Editing a nanobody against a Dyadobacter DUF695 protein

The starting design was a 126-residue nanobody, modelled against strands and adjoining loops of a DUF695 domain-containing protein from an unclassified Dyadobacter. The structures and binding effects described here were inferred by computation, not observed in experiments.

Target sequence: MQSEFYPFQADDTRLYFDFLSVSPEKTIRKAVIFTPLSARKMFNLALVDVRPDGSVCDKTISNNGDFEKIMATVFQCVARFFEYYPWAQVYLQANTPARNRLYRIIISKELSQIKKYYEIYGTNDSVTEPFEVEKEYHHYIIKFKRI

Starting nanobody: QVQLVESGGGPVEAGGSLRLSCAASGRNPYLYNMAWFRQAPGKEREFLSVLAWFGQLLSIADSVKGRFTMSRDPAKITVYLQMNGLKPEDTAVYYCAARSIYQSGDLRSESSYDDWGQGTQVTVSS

Backbone model:
């Protein structure tokens, strides 16, 4: 089953992606931003809202009722990122408990499809393990599966 | 923090056109909203335009609206200012400026921009 996703734009580095989340009531510009972390090979993935002044905020929760479509779009961005950076690891941490629950639900729902191409880990108290359905984690790590 | 280098300035006759370039380099140059300012002799810096990191015009000064167009290359590391219908009052040093996408505030204020180029001179003769 292929989840529907929004059309998106990527920069030439594949570190910056943007798309429009659309409902009958409003349009919200969103961005997926990969930023290198001090840990070697690690990039932070941020899902942000883009404000009218071009600034970004990662603390809002979408009100368009389209979180599954947004997350499908994020996974497409991750695929494009790994085309350029197959050696990298992607760090994902929600900035609110509500967003963390949504990430866990979506990852659990799509886990078999995700595992075709990726290794996905959850971390609690500095202990990192393969992602387990129904288990809560502070953050997630995604790696591209290589041969 | 980005390093900015302007180019494309020079002498031009009134009614003519110039295209200025600003090349950005450094750490994560794609994480910046980019602006043009200018400073005529004996005057304060004047805001001209600001382009979002994703290529959309965020604001433009009324004094140049319709004559100046700001754009960004597909790699998003170079911004341009296309200046048409140039007048002697457009004579100034033109500056490129950058602000992080994580900063908010008045887009037209020079104090909102932390990174600046050295400027390029535009001289419009009658």
């Amino acid at each position: 089953m292929q989840s529907e996703f929004y059309p998106f734009q990527a920069d030439d580095t594949r570190l910056y992606f943007d798309f429009l989340s659309v409902s009958p009531e409003k349009t919200i510009r969103k961005a997926v931003i990969f930023t290198p972390l001090s840990a070697r090979k690690m990039f932070n993935l941020a899902l942000v809202d883009v404000r009218p002044d071009g600034s970004v905020c990662d603390k809002t929760i979408s009100n368009n009722g389209d979180f599954e479509k947004i997350m499908a779009t994020v996974f497409q961005c991750v695929a494009r990122f790994f085309e350029y950076y197959p050696w990298a690891q992607v760090y994902l941490q929600a900035n609110t408990p509500a967003r963390n629950r949504l990430y866990r639900i979506i990852i659990s729902k799509e886990l078999s499809q995700i595992k075709k191409y990726y290794e996905i880990y959850g971390t609690n108290d500095s202990v990192t393990e393969p992602f387990e359905v129904e288990k809560e984690y502070h953050h997630y790590i995604i790696k591209f599966k290589r041969i | 923090q980005v390093q900015l280098v302007e180019s494309g300035g020079g002498p031009v006759e009134a009614g003519g056109s110039l295209r200025l370039s600003c090349a950005a380099s450094g750490r994560n140059p794609y994480l910046y909203n980019m602006a043009w300012f200018r400073q005529a002799p004996g005057k304060e810096r004047e805001f001209l335009s600001v382009l979002a990191w994703f290529g959309q015009l965020l604001s433009i000064a009324d004094s140049v609206k319709g004559r100046f167009t700001m754009s960004r290359d597909p790699a998003k590391i170079t911004v341009y200012l296309q200046m048409n219908g140039l007048k002697p009052e457009d004579t100034a040093v033109y500056y490129c400026a950058a602000r992080s996408i994580y900063q908010s505030g008045d887009l037209r204020s020079e104090s909102s921009y932390d990174d600046w180029g050295q400027g390029t001179q535009v001289t419009v003769s009658s």

Numbering runs sequentially along each chain, without an antibody scheme. In the nanobody's first binding loop, CDR1, Tyr30 and Leu31 rested on target Tyr16, and Asn33 hydrogen-bonded to the backbone of target Gly54. In CDR2, Trp53 and Phe54 lay against the target's strands. In CDR3, Ile101 and Tyr102 covered target Val56, while Gly105 and Leu107 met target Asp53. Each variant was made from, and compared with, the best design so far, called the parent.

The Leu31Ile+Phe54Asn mutations were predicted to compromise affinity severely. Leu31 had touched target Tyr16, and Phe54 had lain against target Arg29 and Val50. The variant could not be placed reliably on the target. Exchanging a broad ring for a small amide may have removed needed nonpolar surface, although the two edits were not separated.

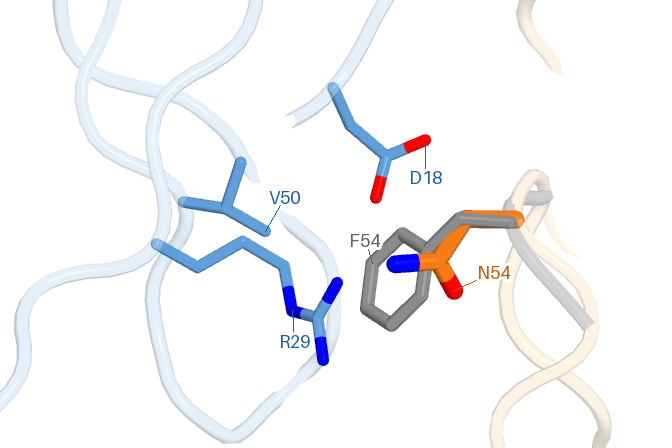
Phe54Asn, overlaid on the parent's pose near target Asp18, Arg29 and Val50, with the old side chain gray, the new one orange and target residues blue. The close-ups each come from a single predicted structure, whose polar contacts are dashed; a bond that most other predictions lack is treated as absent in the text.

In the Tyr30His+Phe54Ser variant, the modelled interaction was greatly weakened, and no dependable pose emerged. Histidine offered less ring surface than Tyr30 had presented to target Tyr16, and serine was probably too short to span target Arg29 and Val50.

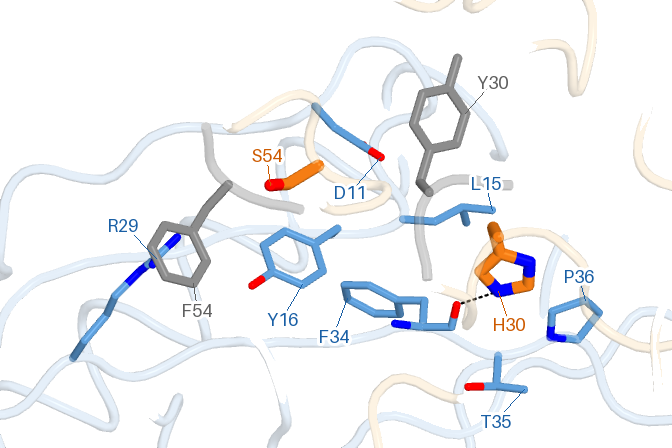
Tyr30His+Phe54Ser, with target residues including Leu15, Tyr16 and Arg29.

With Leu58Phe+Tyr102Lys present, the binder's hold was expected to loosen sharply. Leu58 in CDR2 had only grazed target Pro52, Asp53 and Gly54, whereas Tyr102 had packed against target Val56. The variant's placement was uncertain, but a charged, flexible lysine would plausibly cover a valine less well than a ring.

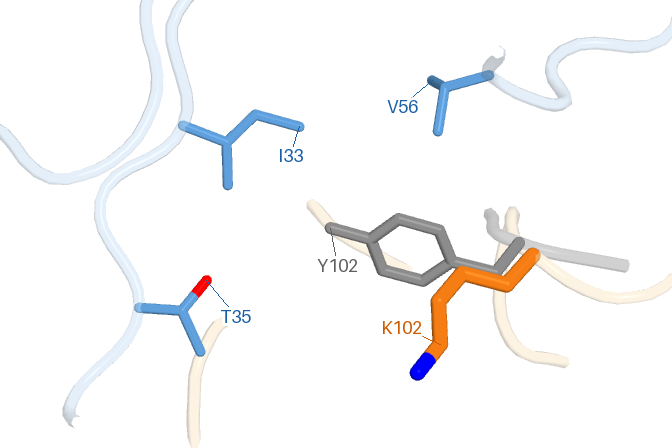
Tyr102Lys, overlaid on the parent's pose near target Ile33, Thr35 and Val56.

The computed effect of Asn28Gly+Leu58Phe was strongly detrimental, again leaving no trustworthy pose. Asn28 in CDR1 had merely brushed target Thr35 and Pro36, so the marginal contacts of these two residues did not explain the loss. Glycine may have loosened its loop, or phenylalanine may have fitted poorly.

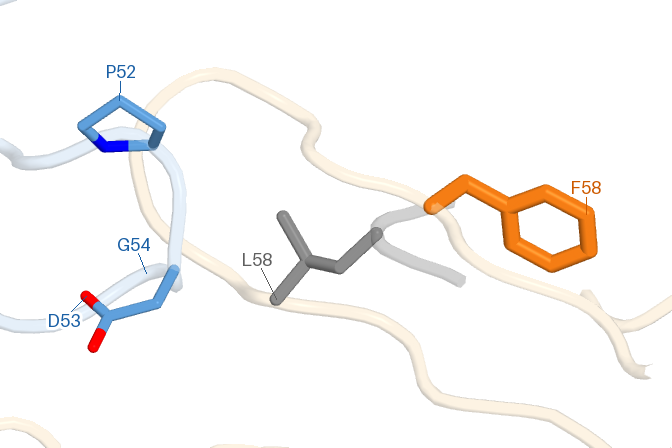
Leu58Phe, overlaid on the parent's pose near target Pro52, Asp53 and Gly54.

Bearing Trp53Phe+Phe54Tyr, the binder was predicted to bind much more strongly, and this variant became the parent. The smaller ring at 53 kept target Tyr16 and exchanged target Ala31 for Val56. Tyr54 kept target Val50 and met Tyr16 in place of Arg29. Elsewhere, Tyr30 hydrogen-bonded to the backbone of target Phe34, Leu31 reached target Ile33, and framework Lys76 formed a salt bridge with target Asp11, although Gly105 lost its bond to target Asp53. Together, the new rings apparently let the nanobody settle more snugly.

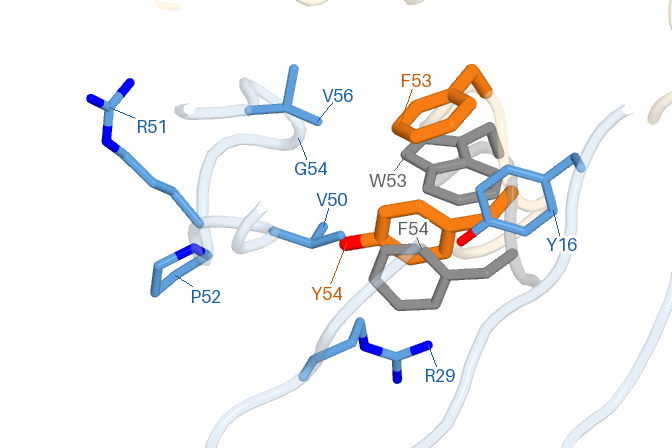
Trp53Phe+Phe54Tyr, with target residues including Tyr16, Arg29, Val50 and Val56.

Tyr30Asn+Tyr54Val seemed to diminish predicted affinity greatly. Asn30 gave up target Leu15 and the Phe34 backbone for packing and a hydrogen bond with target Tyr16. Val54 lost target Tyr16 and Val50 and only skimmed Asp18. Phe53 gained target Ile33, but the Lys76 salt bridge disappeared. Valine, though nonpolar, probably lacked the reach of a ring.

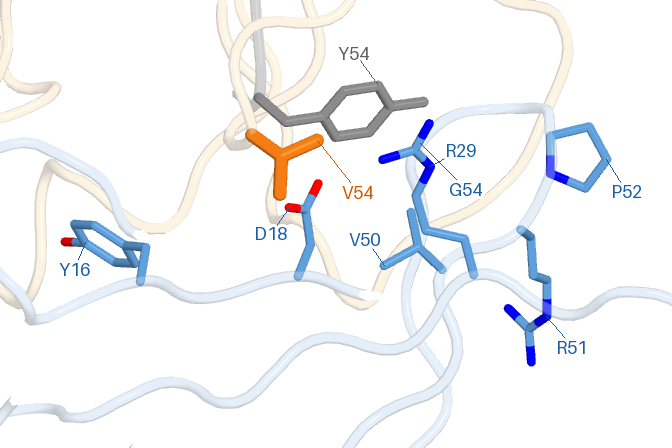
Tyr54Val, with target residues including Tyr16, Asp18 and Val50.

The Gln56Arg+Arg99Lys mutations were computed to compromise affinity badly, with no reliable pose. Gln56 in CDR2 had sat lightly against target Arg29, so arginine there could have brought like charges together. Arg99 in CDR3 had formed a salt bridge with target Asp53, which the shorter lysine might not reproduce.

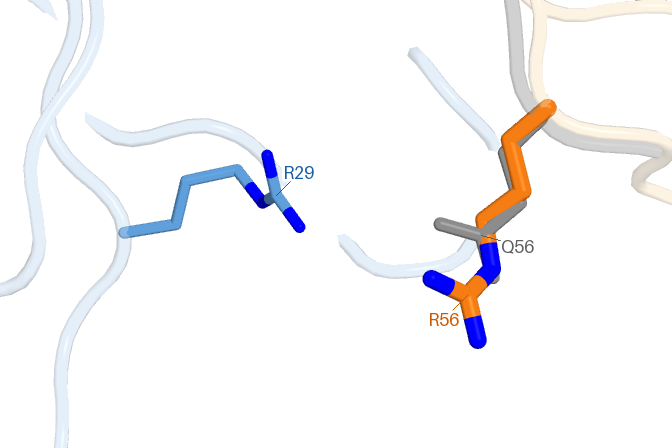
Gln56Arg, overlaid on the parent's pose beside target Arg29.

In the Tyr54Gly+Ile101Trp variant, the predicted interaction was far weaker and the pose unresolved. Glycine removed the ring that had covered target Tyr16 and Val50. Ile101 had both packed against target Val56 and hydrogen-bonded to it backbone to backbone, a close arrangement that tryptophan may have crowded.

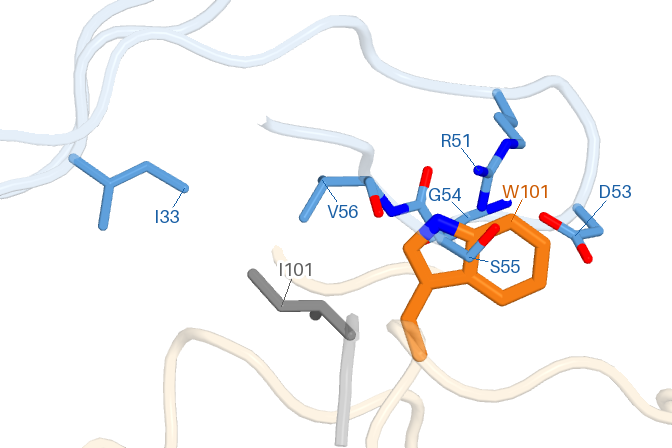
Ile101Trp, overlaid on the parent's pose near target Ile33, Gly54, Ser55 and Val56.

With Tyr54Phe+Arg99Lys present, the binder's grip was expected to hold about steady, and the parent was kept. Phe54 packed against target Tyr16, Arg29 and Val50, while Lys99 lost the salt bridge and found no lasting partner. Neither the hydroxyl nor that bridge appeared essential. This also made Gln56Arg the likelier culprit in the earlier pairing with Arg99Lys.

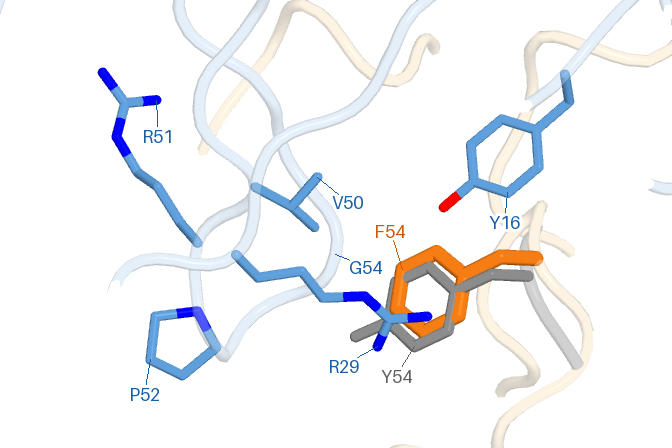
Tyr54Phe, with target residues including Tyr16, Arg29 and Val50.

The predicted effect of Leu107Pro+Asp114Ala was favorable, and this variant became the parent. Pro107 lay against target Asp53 as leucine had, and position 114 made no steady contact before or after. Asn28 gained a hydrogen bond to target Thr35 and packing with Thr35 and Pro36, while the Tyr30 bond to target Phe34, the Leu31 contact with target Ile33 and the Lys76 bridge were lost. These exchanges did not clearly explain the gain, although proline may have stiffened CDR3.

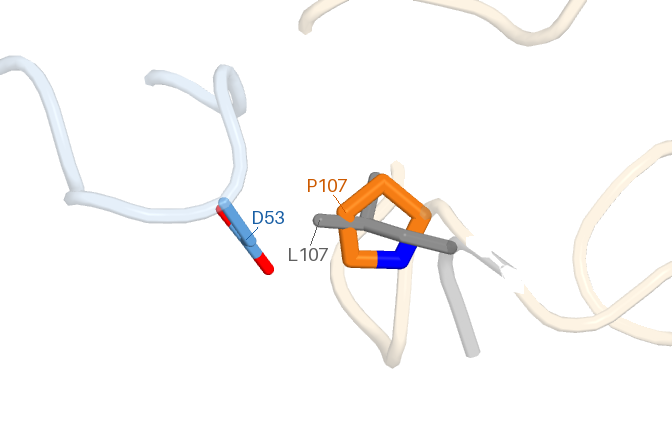
Leu107Pro beside target Asp53.

Bearing Ile101Thr+Pro107Asp, the binder was modelled as binding much less strongly. Thr101 kept the backbone bond to target Val56 but lost the side-chain packing. Asp107 scarcely reached target Asp53, perhaps repelled by its like charge, and Asn28 let go of target Thr35 and Pro36. New contacts, including hydrogen bonds from Tyr54 to the backbone of target Gly54 and from Gln56 to target Arg29, evidently did not compensate.

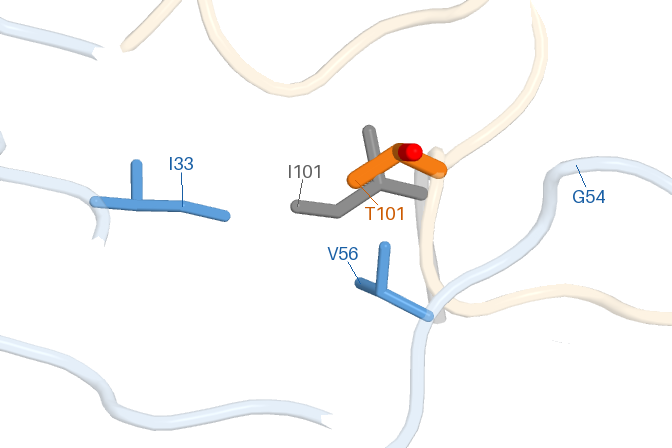
Ile101Thr, with target Ile33, Gly54 and Val56.

Ile101Met+Ser104Ala seemed to leave predicted affinity intact, and the parent stayed. Met101 preserved the backbone bond and packing with target Val56 and also reached target Ile33. Ala104, like serine, only skirted target Arg51, Asp53 and Ser55. CDR1 traded contacts with target Thr35 and Asp11 for Phe34 and Ile33. Methionine apparently supplied the nonpolar cover that threonine had not.

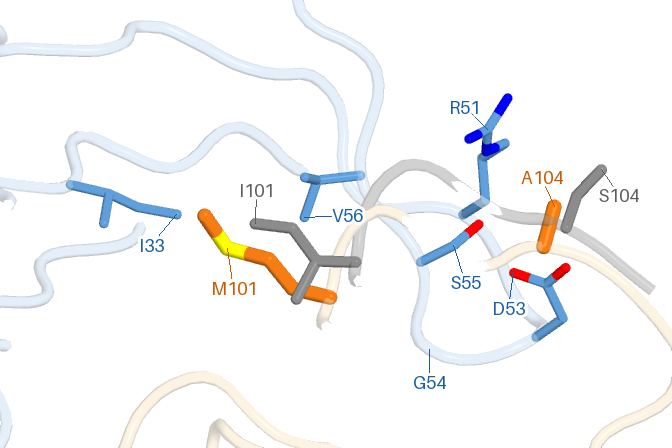
Ile101Met+Ser104Ala, with target residues including Ile33, Asp53, Ser55 and Val56.

The Asn33Lys+Tyr102Asp mutations were predicted to compromise affinity heavily, and no credible pose remained. Asn33 had fitted against target Gly54 and bonded to its backbone, a role for which lysine was probably too long. Tyr102 had packed against target Val56 and Asp58, so aspartate both removed a ring and risked charge repulsion.

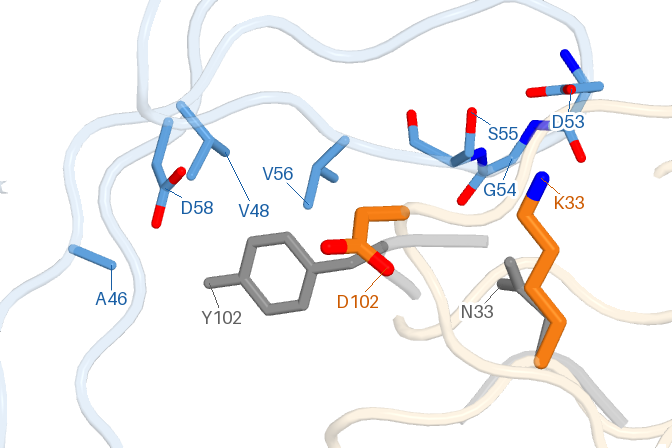
Asn33Lys+Tyr102Asp, overlaid on the parent's pose near target Gly54, Val56 and Asp58.

In the Asn33Asp+Tyr102Lys variant, the computed interaction was also severely weakened, without a settled pose. Aspartate matched asparagine in size but could not donate a side-chain hydrogen bond to the target's Gly54 backbone. Lysine might have paired with target Asp58, yet reversing both charges brought no rescue, suggesting that at least one position needed its neutral side chain.

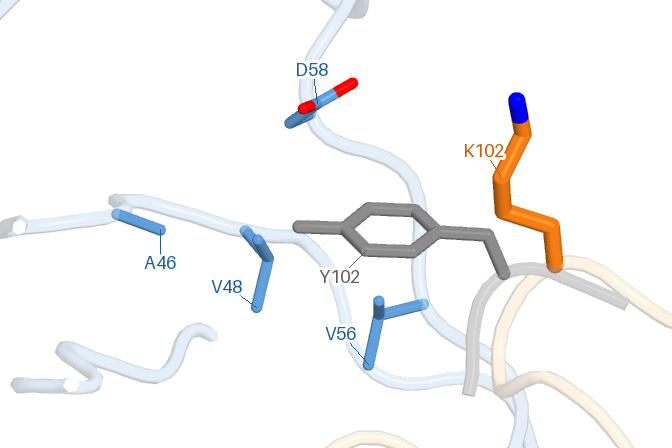
Tyr102Lys, overlaid on the parent's pose near target Ala46, Val48, Val56 and Asp58.

With Tyr30Arg+Ser100Asn present, the binder's hold was expected to tighten, and this variant became the parent. Tyr30 had hydrogen-bonded to target Asp11 and Thr13 and packed against Leu15, Tyr16 and Ile33, whereas Arg30 kept only Leu15. Position 100 made no lasting contact in either form, and Asn28 lost its bond to target Thr35 and its contact with Pro36. The contacts therefore did not account for the improvement. Attraction between arginine and the acidic loop around target Asp11 was one possibility.

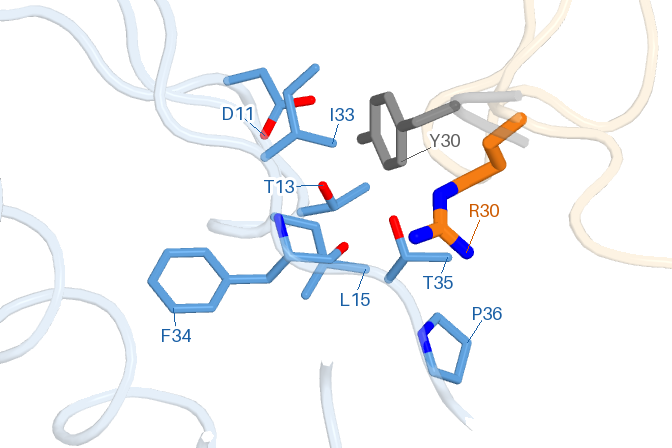
Tyr30Arg, with target residues including Asp11, Thr13, Leu15 and Ile33.

The modelled effect of Phe53Trp+Ile101Leu was strongly detrimental. Trp53 kept target Val56 but exchanged Tyr16 and Ile33 for Ala31 and a bond to the Gly54 backbone. Leu101 reproduced isoleucine's contacts. Arg30 and Leu31 moved onto target Tyr16 and Arg99 bridged to target Asp53, but Tyr54 left target Tyr16 and Tyr102 left target Asp58. The larger ring looked the likelier cause, consistent with the earlier gain when it was replaced, though neither edit was isolated.

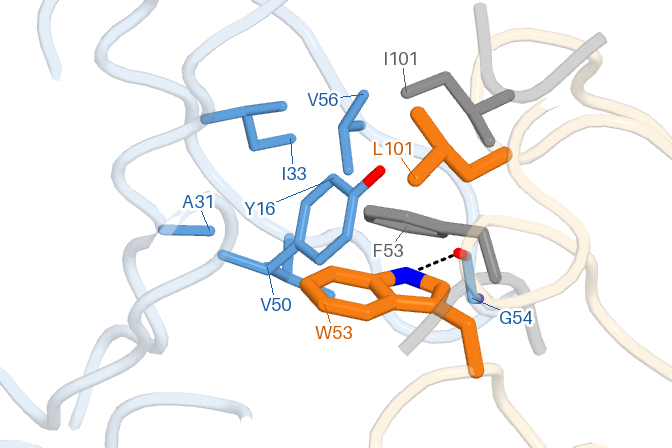
Phe53Trp+Ile101Leu, with target residues including Tyr16, Ala31, Ile33 and Val56.

Bearing Tyr54Met+Pro107Arg, the binder was predicted to bind far less strongly. Met54 kept target Tyr16 but abandoned Arg29 and Val50 for Phe17 and Asp18. Arg107 bonded to the backbone of target Pro52 instead of packing against Asp53. Arg30 gained a salt bridge with target Asp11, while Asn28 left target Thr35 and Tyr102 left target Asp58. The flexible replacements may have seated less well than the rigid rings.

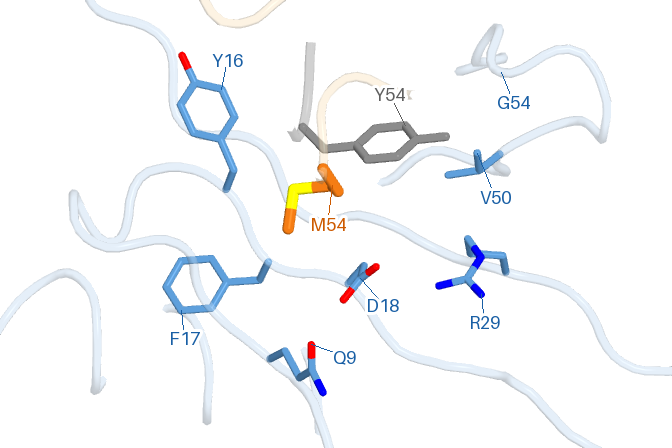
Tyr54Met, with target residues including Tyr16, Phe17, Asp18, Arg29 and Val50.

Gly105Pro+Pro107Gln seemed to diminish computed affinity drastically, leaving the pose in doubt. Gly105 had hydrogen-bonded through its backbone to target Asp53, with Pro107 packed alongside. Proline has no backbone amide hydrogen and cannot adopt many of glycine's conformations, so it may have disrupted this part of CDR3, while glutamine removed the ring at 107.

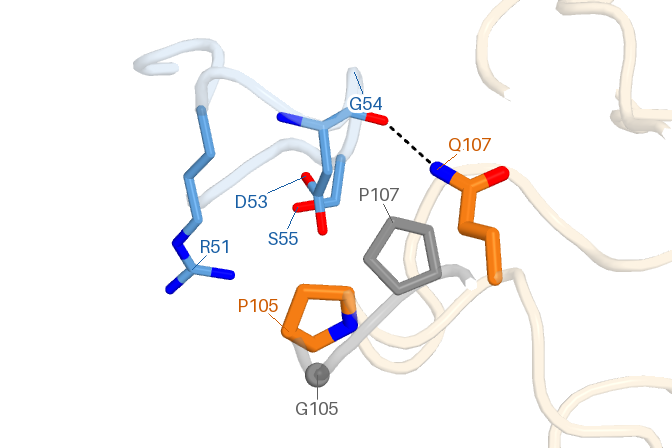
Gly105Pro+Pro107Gln, overlaid or aligned for comparison near target Arg51, Asp53, Gly54 and Ser55.

The best design overall carried Tyr30Arg+Trp53Phe+Phe54Tyr+Ser100Asn+Leu107Pro+Asp114Ala. It was predicted to bind far better than the starting nanobody, with a confidently modelled interface.

Final nanobody: QVQLVESGGGPVEAGGSLRLSCAASGRNPRLYNMAWFRQAPGKEREFLSVLAFYGQLLSIADSVKGRFTMSRDPAKITVYLQMNGLKPEDTAVYYCAARNIYQSGDPRSESSYADWGQGTQVTVSS

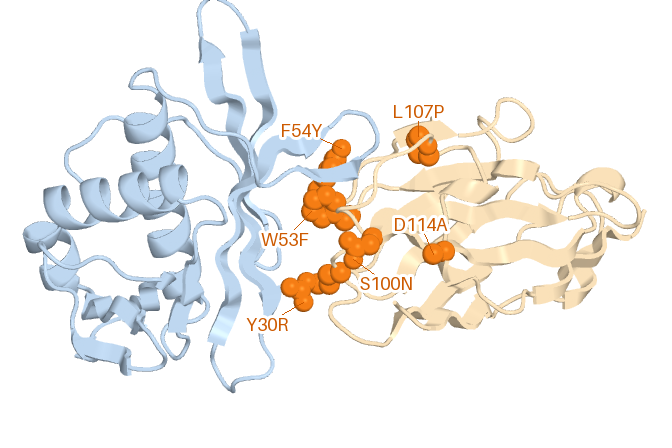
The whole final complex, with the target pale blue, the binder pale orange and side chains that differ from the start as orange spheres.

Because edits came in pairs, the preferences at single positions remain inferences. The predictions favor aromatic cover of the target's strands: phenylalanine at binder position 53, against target Tyr16, Ile33 and Val56, and tyrosine or phenylalanine at 54, against target Tyr16, Arg29 and Val50. They favor isoleucine or methionine at 101, packing on target Val56 while pairing with its backbone, with Tyr102 alongside. Around target Asp53 and Gly54, they favor Asn33 and Gly105 for hydrogen bonding and a nonpolar residue at 107, proline in the best design. CDR1 contacts near target Leu15 and Thr35 were more changeable, and arginine suited position 30.

The predictions argue against tryptophan at 53 or 101, nonaromatic residues at 54, charges at 33 or 102, arginine at 56, phenylalanine at 58, proline at 105, and polar or charged residues at 107. New hydrogen bonds and salt bridges did not rescue variants that lost this central packing.